# Interface mutations in an antibody Fv designed against a ParB-like nuclease family protein

The target was a ParB-like nuclease family protein from Actinomycetes, possibly a single domain of it. The site spanned helices, loops and strands, and mixed aromatic and small nonpolar side chains with charged ones.

Target sequence: MAQCPPEVRRALPMDRWQIDELFRLELPVEPIPITELDWQLSLPLWQRDGIRYQVAPAAVIADPDAYPHHVARVTAADESFPIHVIEHHGRLAVLDGFHRLVKAVMRGATTIDAMRLSRADLAAISRPDSSAA

Starting Fv: VH: QVQLQQSGPRLVRPSQTLSLTCAISGDSVSRPRIVWSWIRQSPSRGLEWLGRTFYVSRWQNEYAVSVKSRITVNPDTSRNQFTLQLNSVTPEDTALYYCARTDSGREIDGFDYWGQGTLVTVSS VL: QSALTQPASVSGSPGQSITISCTGTSSDGVSNGGVTWYQQHPDKAPKVLLYYYDKRASGVSSRFSGSKSGNTASLTISGLQAEDQADYHCSSVAENNQWVFGGGTKLTVL

Structure prediction before any mutation:
């Protein structure tokens, strides 16, 4: 498994949240300007050939023909479901929904529906660090 | 494990309303990640998606263009079920009706659990 | 919106490989939105085999594989077995979350 690059670790939350618990949160849905979110699309967040942290979403946007599986995920993404975000180091970080965000960007949207977590919300759905002996 | 159990009448006269129920066990109709659909199958048209209901802060619906004027899909959280109502039926609505689930949280474009099917005949 | 085009029937002998095609138009999402394949035995509901052209659902044999070229997706079944005799359907998600299915293909194992 490829290790998370330093640039990703510095930019995004490294909490170990439970994906099923994230979807159980009952938070208000609000429109968020995409200009608050697109900063992270240059990070190498997506896998290539099963190896994590190889592809920036911005690269998929710039050359869709080079990334057919990512394009299929983006095209099939269901924008009826809001993304999840949290304020992290003074910016909004996406916890879940990068394919939905990219879909909105590619069709020229200016906002995207999102649920905004507090640090307390994230802590409540995250596992303790079990690797700390 | 998730199971979908269908019920409803098998014979409906033309111009009446077709009503079917899908009872859910092992999951919740109001689970925000999950989408609940009705799909029908006939020899002449194969599988045909009809509509869906799902909960994200409020109940939402989407319907197939071909039936949008005649269809309603309703959740019932107290009984953990959802229903199909199709108004003003004709013999062209004769089909095997299924309820089905999609896990949209996994960004999957498929129906992973299906009911057992209900053959509805629309005939005088 | 049009149904996706599949052959009405295909056949093969045990141990052979067969391929079932699923062809859409430019508006059906086959070329760029992924294709899901289902297996349906008589008197049973469909069961998912593959997502996104070629990703196997949990518990599905590696004998089932998928591909796409332009507006055509293909399901290949290698090492045919008697229990593979069934109907096979494809689907894609068209614009505005409208699911579109193929007409279905009956596979006969000789």
């Amino acid at each position: 498994m490829a290790q998370c690059p330093p640039e990703v670790r510095r930019a995004l939350p490294m909490d170990r949240w439970q994906i099923d618990e994230l979807f159980r949160l009952e938070l208000p849905v609000e429109p968020i300007p995409i200009t608050e979110l697109d900063w992270q699309l240059s990070l190498p967040l997506w896998q290539r050939d099963g190896i994590r942290y190889q592809v920036a979403p911005a690269a998929v946007i710039a050359d869709p023909d080079a990334y057919p599986h990512h394009v299929a995920r983006v095209t099939a993404a269901d924008e009826s479901f809001p993304i999840h975000v949290i304020e992290h180091h003074g910016r909004l970080a996406v916890l879940d929904g990068f394919h939905r965000l990219v879909k909105a960007v590619m069709r020229g949207a200016t906002t995207i529906d999102a649920m905004r977590l507090s640090r307390a919300d994230l802590a409540a759905i995250s596992r303790p660090d079990s690797s700390a002996a | 494990q998730v199971q979908l159990q269908q019920s409803g009448p098998r014979l409906v006269r033309p111009s009446q309303t077709l009503s079917l129920t899908c009872a859910i066990s092992g999951d919740s109709v109001s689970r925000p990640r999950i989408v609940w659909s009705w799909i029908r199958q006939s020899p002449s048209r194969g599988l045909e998606w009809l509509g869906r209901t799902f909960y994200v802060s409020r109940w939402q619906n989407e319907y197939a263009v071909s039936v949008k004027s005649r269809i309603t899909v309703n959740p019932d959280t107290s009984r953990n079920q959802f229903t199909l109502q199709l108004n003003s039926v004709t013999p062209e609505d004769t089909a095997l009706y299924y309820c089905a689930r999609t896990d949209s949280g996994r960004e999957i474009d498929g129906f992973d659990y299906w009911g057992q099917g209900t053959l509805v005949t629309v005939s005088s | 919106q049009s149904a996706l085009t599949q052959p009405a029937s295909v056949s093969g002998s045990p141990g052979q490989s067969i391929t079932i095609s699923c062809t859409g138009t430019s508006s059906d999402g086959v070329s760029n939105g992924g294709v899901t394949w289902y297996q349906q035995h008589p008197d049973k509901a469909p069961k998912v085999l593959l997502y996104y052209y070629d990703k196997r659902a949990s518990g599905v044999s590696s004998r089932f594989s998928g591909s796409k070229s332009g507006n055509t997706a293909s399901l290949t079944i290698s090492g045919l077995q008697a229990e593979d005799q069934a109907d096979y359907h494809c689907s894609s998600v068209a614009e505005n979350n409208q699911w579109v299915f193929g007409g279905g293909t009956k596979l006969t194992v000789l």

Residues were numbered sequentially along each chain, not by an antibody scheme, and those labelled heavy or light belong to the binder. All structures and binding effects were computed, not measured in a laboratory.

In the starting model, the heavy chain gathered around target Phe81 and neighboring loop residues, while the light chain met the target helix running through His69 to Ala76. Each trial was built on and compared with the baseline, the best design up to that point.

## Trial 1

With heavy Arg33→Tyr + heavy Glu107→Asp + light Gly33→Leu, predicted binding fell far below the baseline. Heavy Arg33 had formed a salt bridge with target Asp20 and rested against target Phe23. Heavy Glu107 had paired with target Arg73 and hydrogen-bonded to target His99, and light Gly33 had grazed the helix.

The variant could not be placed reliably and was dropped. Losing a positive charge, shortening an acidic side chain and crowding the helix were all plausible causes.

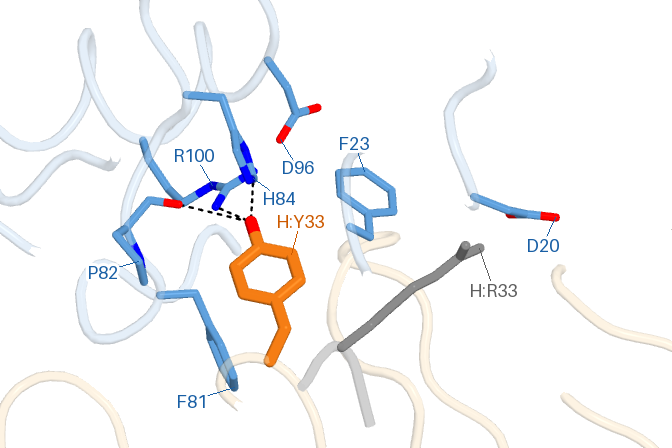
Heavy Arg33→Tyr near target Asp20, Phe23 and Phe81, with the old side chain gray, the new one orange and target residues blue. Only one of the repeated predictions is pictured each time, with dashes for its possible hydrogen bonds; some don't hold up in repeat predictions, and the text doesn't count them.

## Trial 2

In the heavy Arg52→Asn + heavy Phe54→Tyr + heavy Val56→Pro variant, computed recognition of the target was far poorer than in the baseline, which was retained. Heavy Arg52 had made a salt bridge to target Asp78 and a hydrogen bond to target Ser80, while heavy Phe54 and Val56 together covered target Ser80, Phe81 and Pro82.

No dependable complex emerged. Asparagine could not have supplied the same charge, and proline may have distorted CDR-H2.

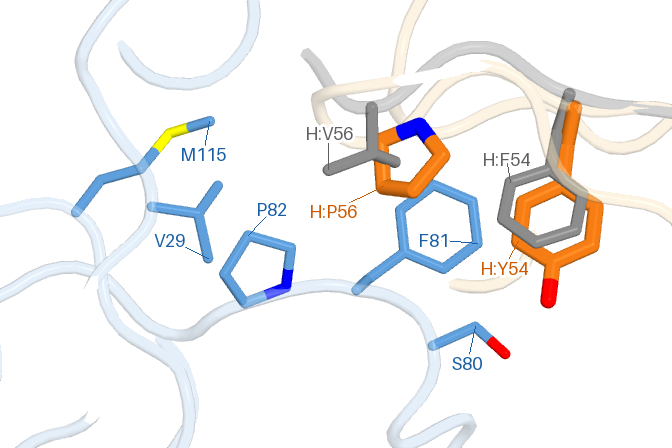
Heavy Val56→Pro + heavy Phe54→Tyr, overlaid on the baseline pose beside target Ser80, Phe81 and Pro82.

## Trial 3

The binder bearing heavy Pro32→Met + heavy Arg33→Leu + heavy Arg52→Ser + light Tyr52→Trp was predicted to engage the target far less tightly than the baseline and was set aside. The heavy arginines had paired with target Asp20 and Asp78, whereas heavy Pro32 had made only glancing contact. Light Tyr52 had lain across target Ala72, Arg73 and Ala76.

The new arrangement was uncertain. Removing the salt bridges offered one explanation, although the larger light-chain ring might also have fitted poorly.

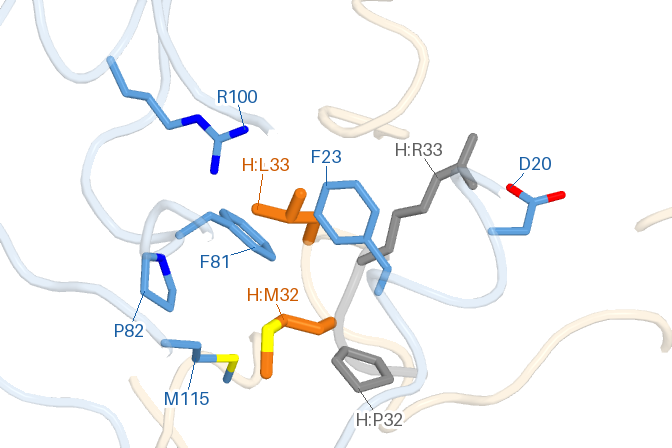
Heavy Arg33→Leu + heavy Pro32→Met, superposed on the baseline pose with target Asp20, Phe23 and Phe81.

## Trial 4

According to the prediction, the heavy Arg33→Gly + heavy Gly105→Arg + light Asn32→Ser variant bound far worse, leaving the baseline unchanged. Glycine removed the heavy-chain side chain that had reached target Asp20 and Phe23. Heavy Gly105 had lacked a consistent partner, and light Asn32 had made a backbone hydrogen bond to target Thr75, which serine could in principle preserve. Without a trustworthy model of the variant, the loss of heavy Arg33 remained only a suspected cause.

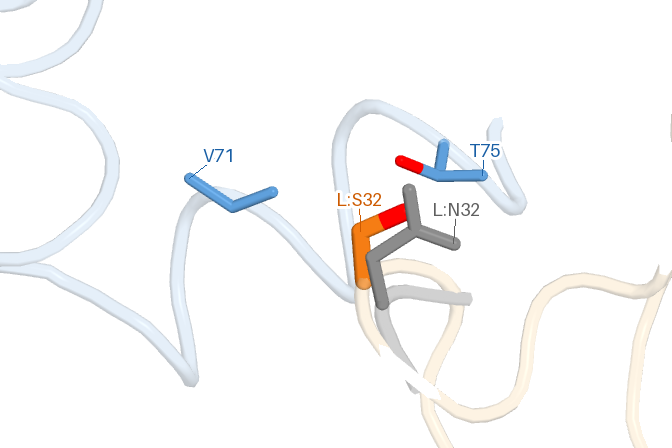
Light Asn32→Ser beside target Val71 and Thr75.

## Trial 5

Heavy Gln60→Arg registered as a predicted improvement on the baseline. The glutamine in CDR-H2 had made no persistent contact, whereas the arginine just reached target Val29 and Ser80. Its length or charge may have suited this edge of the site, but such faint contacts did not explain the gain. The mutation was carried forward.

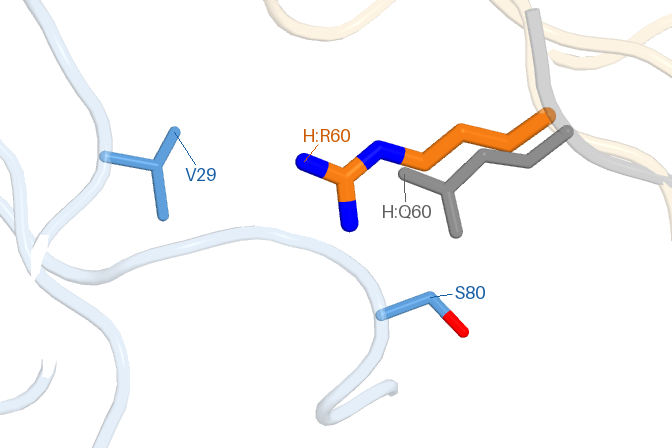
Heavy Gln60→Arg with target Val29 and Ser80.

## Trial 6

The computed binding call for heavy Arg33→Tyr + heavy Ser104→Glu + light Gly33→Leu + light Asn97→Arg was a large loss against the new baseline, and none of the mutations was kept. Heavy Ser104 had nestled against target Phe81, and light Asn97 had hydrogen-bonded to target Asp78.

The variant's contacts could not be assigned. Besides removing the heavy Arg33 salt bridge, it may have forced a carboxylate against an aromatic ring, a poor substitute for surrounding water.

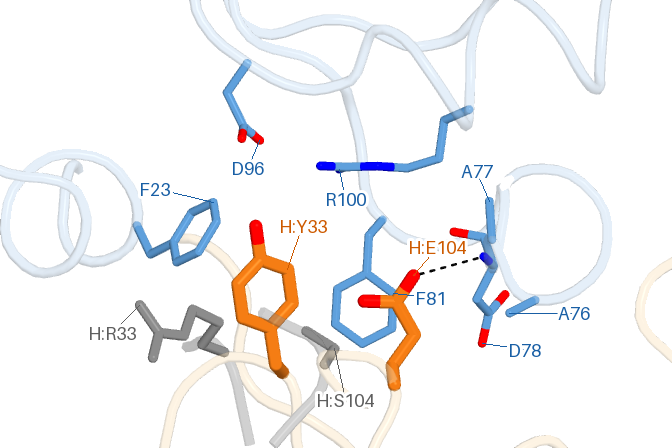
Heavy Arg33→Tyr + heavy Ser104→Glu near target Phe23, Asp78 and Phe81.

## Trial 7

Heavy Arg33→Met + heavy Ser104→Glu + light Asp54→Ser sent predicted binding sharply down from the baseline, which stood. Light Asp54 had hydrogen-bonded to target His69, a distance the shorter serine might not span. Methionine could imitate the nonpolar stem of heavy Arg33 against target Phe23, but not its charge, and glutamate again replaced a small neighbor of target Phe81. No secure placement was available to check these explanations.

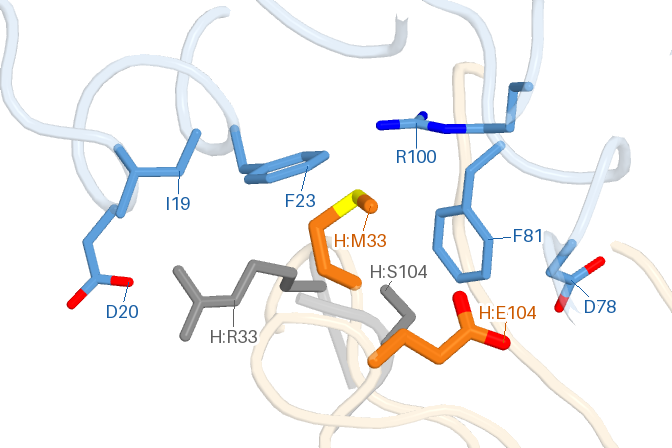
Heavy Arg33→Met + heavy Ser104→Glu, laid onto the baseline pose with target Asp20, Phe23 and Phe81.

## Trial 8

In the heavy Pro32→Arg + heavy Arg60→His + heavy Gly105→Ser + light Asn97→Gly variant, modelled recognition was much poorer than in the baseline. Heavy Pro32 had by now settled against target Phe23, and its ring may have steadied CDR-H1. The variant also gave up heavy Arg60 and the light-chain asparagine that bonded to target Asp78. Its orientation was unresolved, no single cause could be identified, and it was discarded.

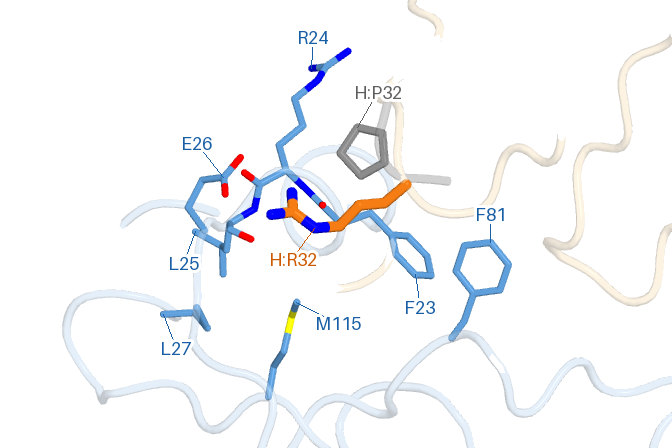
Heavy Pro32→Arg, overlaid on the baseline pose near target Phe23, Arg24 and Glu26.

## Trial 9

The binder bearing heavy Arg33→Tyr + heavy Ser104→Glu + light Gly33→Leu was expected to engage the target far less tightly than the baseline and was not adopted. The original residues had met target Asp20, Phe23, Phe81 and the helix around Thr75; their replacements could not be positioned with confidence. This was trial 6 without light Asn97→Arg, so that mutation was not required for a large predicted loss.

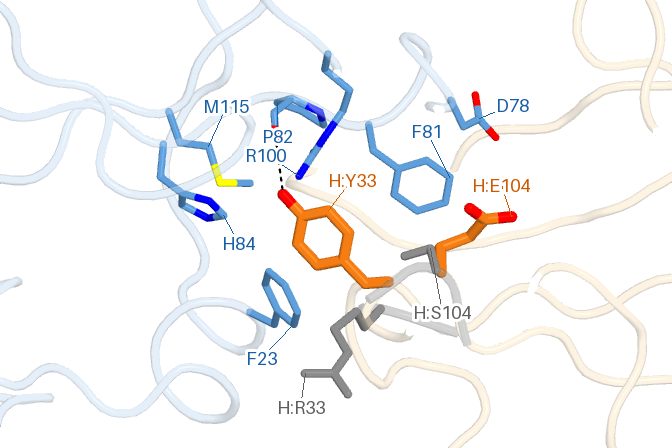
Heavy Arg33→Tyr + heavy Ser104→Glu with target Phe23, Asp78, Phe81 and His84.

## Trial 10

By the prediction, heavy Arg33→Trp + heavy Val35→Phe + light Asp54→Gln bound far worse than the baseline, which remained in place. Heavy Arg33 and Val35 had already been in contact with target Phe23 and Phe81, respectively, so bulky rings may have overfilled that space. The salt bridge to target Asp20 was forfeited, and the hydrogen bond to target His69 was put at risk. Modelling gave no convincing complex.

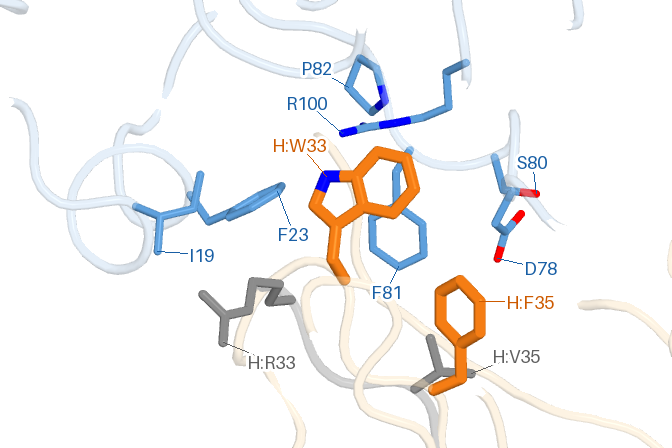
Heavy Arg33→Trp + heavy Val35→Phe, superposed on the baseline pose beside target Phe23, Ser80 and Phe81.

## Trial 11

Heavy Arg33→Met + heavy Arg52→Tyr + heavy Val56→Phe was a large computed regression from the baseline and was not carried forward. As in trial 3, the positive partners of target Asp20 and Asp78 were both removed. Phenylalanine may also have been too large where heavy Val56 had fitted against target Phe81 and Pro82, although the new geometry remained undetermined.

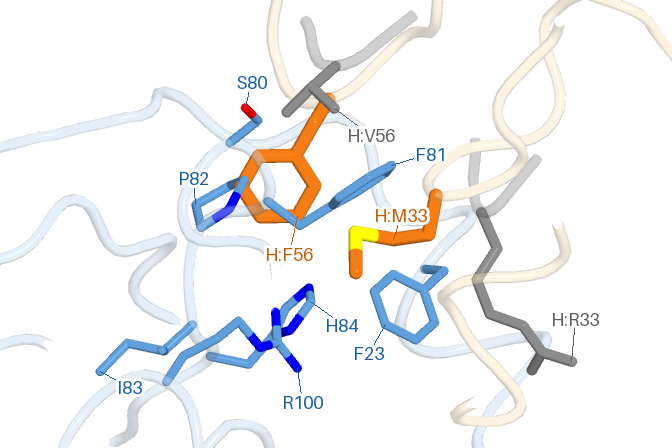
Heavy Val56→Phe + heavy Arg33→Met, laid onto the baseline pose with target Phe23, Phe81 and Pro82.

## Trial 12

The predicted binding call for heavy Ser57→Gly + light Gly33→Ala + light Gly34→Ala + light Tyr52→Met was a large gain over the baseline. Where the light-chain glycines had only skimmed the helix, light Ala33 pressed against target Thr75, and light Ala34 against target Thr75 and Ala76. Light Met52 kept the contacts with target Ala72 and Arg73 and added Ala76. Heavy position 57, previously marginal, formed a backbone-to-backbone hydrogen bond with target Phe23.

The Fv also shifted. Hydrogen bonds appeared from heavy Tyr55 to target Glu26, heavy Arg60 to the target Ser80 backbone, and light Tyr53 to target His69. The baseline's salt bridge between heavy Arg31 and target Asp20 was lost, as was the light Asn32 bond to target Thr75. The alanine methyl groups may have filled shallow gaps or stiffened CDR-L1, but no mutation was tested alone. All four entered the baseline.

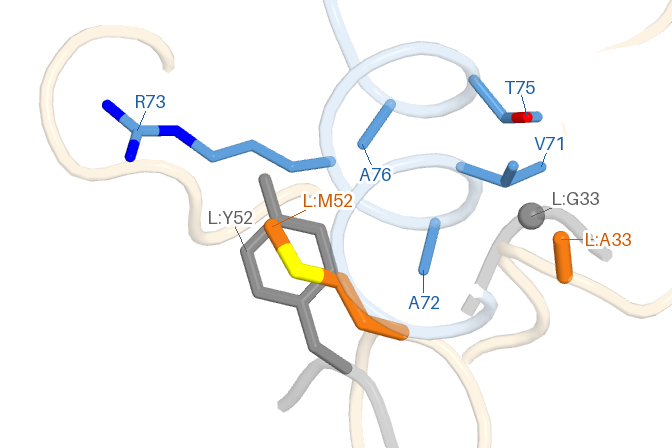
Light Tyr52→Met + light Gly33→Ala beside target Ala72, Arg73, Thr75 and Ala76.

## Trial 13

With heavy Tyr55→Lys + heavy Gly57→Ser + light Met52→Tyr, predicted binding rose above the baseline. Heavy Lys55 replaced the hydrogen bond to target Glu26 with a salt bridge. Heavy Ser57 bonded to the backbone of target Leu27 instead of Phe23, and light Tyr52 covered the same residues as methionine had.

Heavy Arg33 left target Ile19 and Asp20 to lie against target Phe81 and pair with target Asp96, near the like charge of target Arg100. Heavy Arg60 lost its bond to target Ser80. The lysine's charge pairing plausibly helped, but could not be separated from the two reversions. This variant became the baseline.

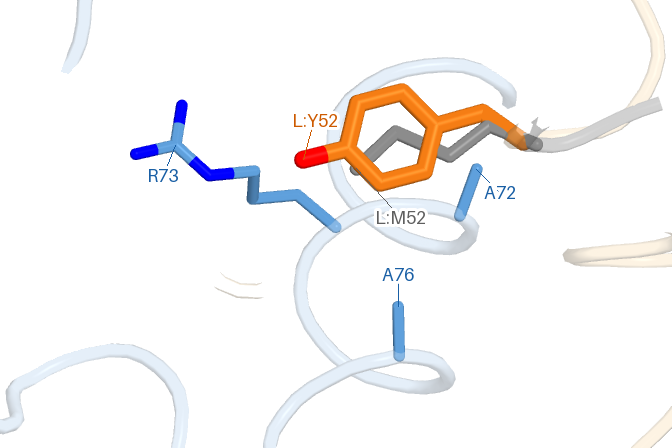
Light Met52→Tyr with target Ala72, Arg73 and Ala76.

## Trial 14

In the heavy Pro32→Arg + heavy Arg33→Met + heavy Ser104→Glu + light Ala33→Leu variant, computed recognition was far poorer than in the baseline, which was kept. Heavy Pro32 had rested on target Phe23 and Arg24, where arginine risked repulsion. Methionine could not reproduce the polar links from heavy Arg33 to target His84 and Asp96. Glutamate and leucine may have crowded target Phe81 and Thr75, respectively, though no reliable structure was obtained.

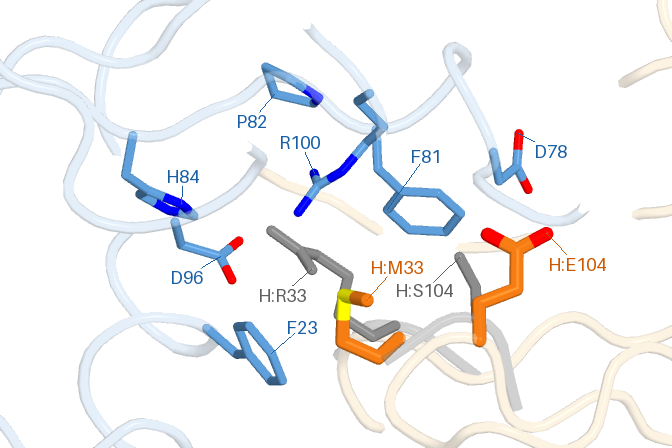
Heavy Arg33→Met + heavy Ser104→Glu, overlaid on the baseline pose near target Phe23, Phe81, His84 and Asp96.

## The best design and what the predictions favored

The trial 13 design ranked best, with predicted binding far better than at the start and a confidently modelled interface. Its net mutations were heavy Tyr55→Lys + heavy Gln60→Arg + light Gly33→Ala + light Gly34→Ala.

Final Fv: VH: QVQLQQSGPRLVRPSQTLSLTCAISGDSVSRPRIVWSWIRQSPSRGLEWLGRTFKVSRWRNEYAVSVKSRITVNPDTSRNQFTLQLNSVTPEDTALYYCARTDSGREIDGFDYWGQGTLVTVSS VL: QSALTQPASVSGSPGQSITISCTGTSSDGVSNAAVTWYQQHPDKAPKVLLYYYDKRASGVSSRFSGSKSGNTASLTISGLQAEDQADYHCSSVAENNQWVFGGGTKLTVL

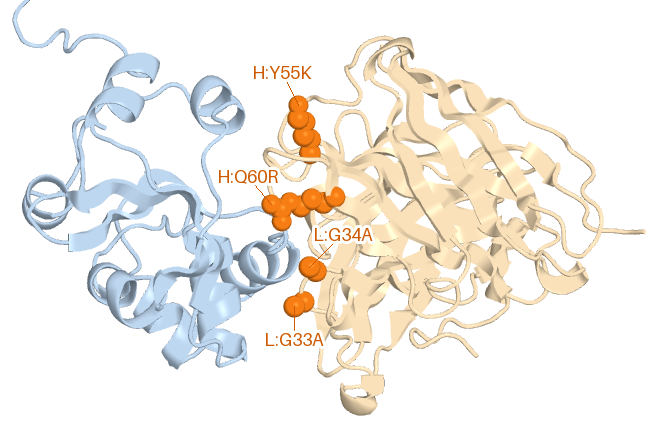
The final complex, with the target pale blue, the binder pale orange and side chains differing from the start as orange spheres.

The predictions favored a close-fitting enclosure of target Phe23 and Phe81, built from compact heavy Pro32, Val35, Val56 and Ser104, aromatic heavy Phe54 and the long heavy Arg33. Around it they favored complementary charges: heavy Arg33 for target Asp96, heavy Arg52 for target Asp78, heavy Lys55 for target Glu26, and heavy Glu107 for target Arg73. Arginine was also preferred to glutamine at heavy position 60, the only mutation isolated. Along the target helix, the favored surface combined small alanines at light positions 33 and 34 with light Tyr52 and Tyr53, while polar light Asp54 bonded to target His69. Light Asn97 secured the adjoining target loop at Asp78 and Ser80.

The predictions disfavored every combination that replaced heavy Arg33 or Arg52, put glutamate at heavy position 104, or put leucine at light position 33. Those mutations always came with others, so the lesson was an inference: preserve the charge pairs, and avoid extra bulk or negative charge where small side chains already fit.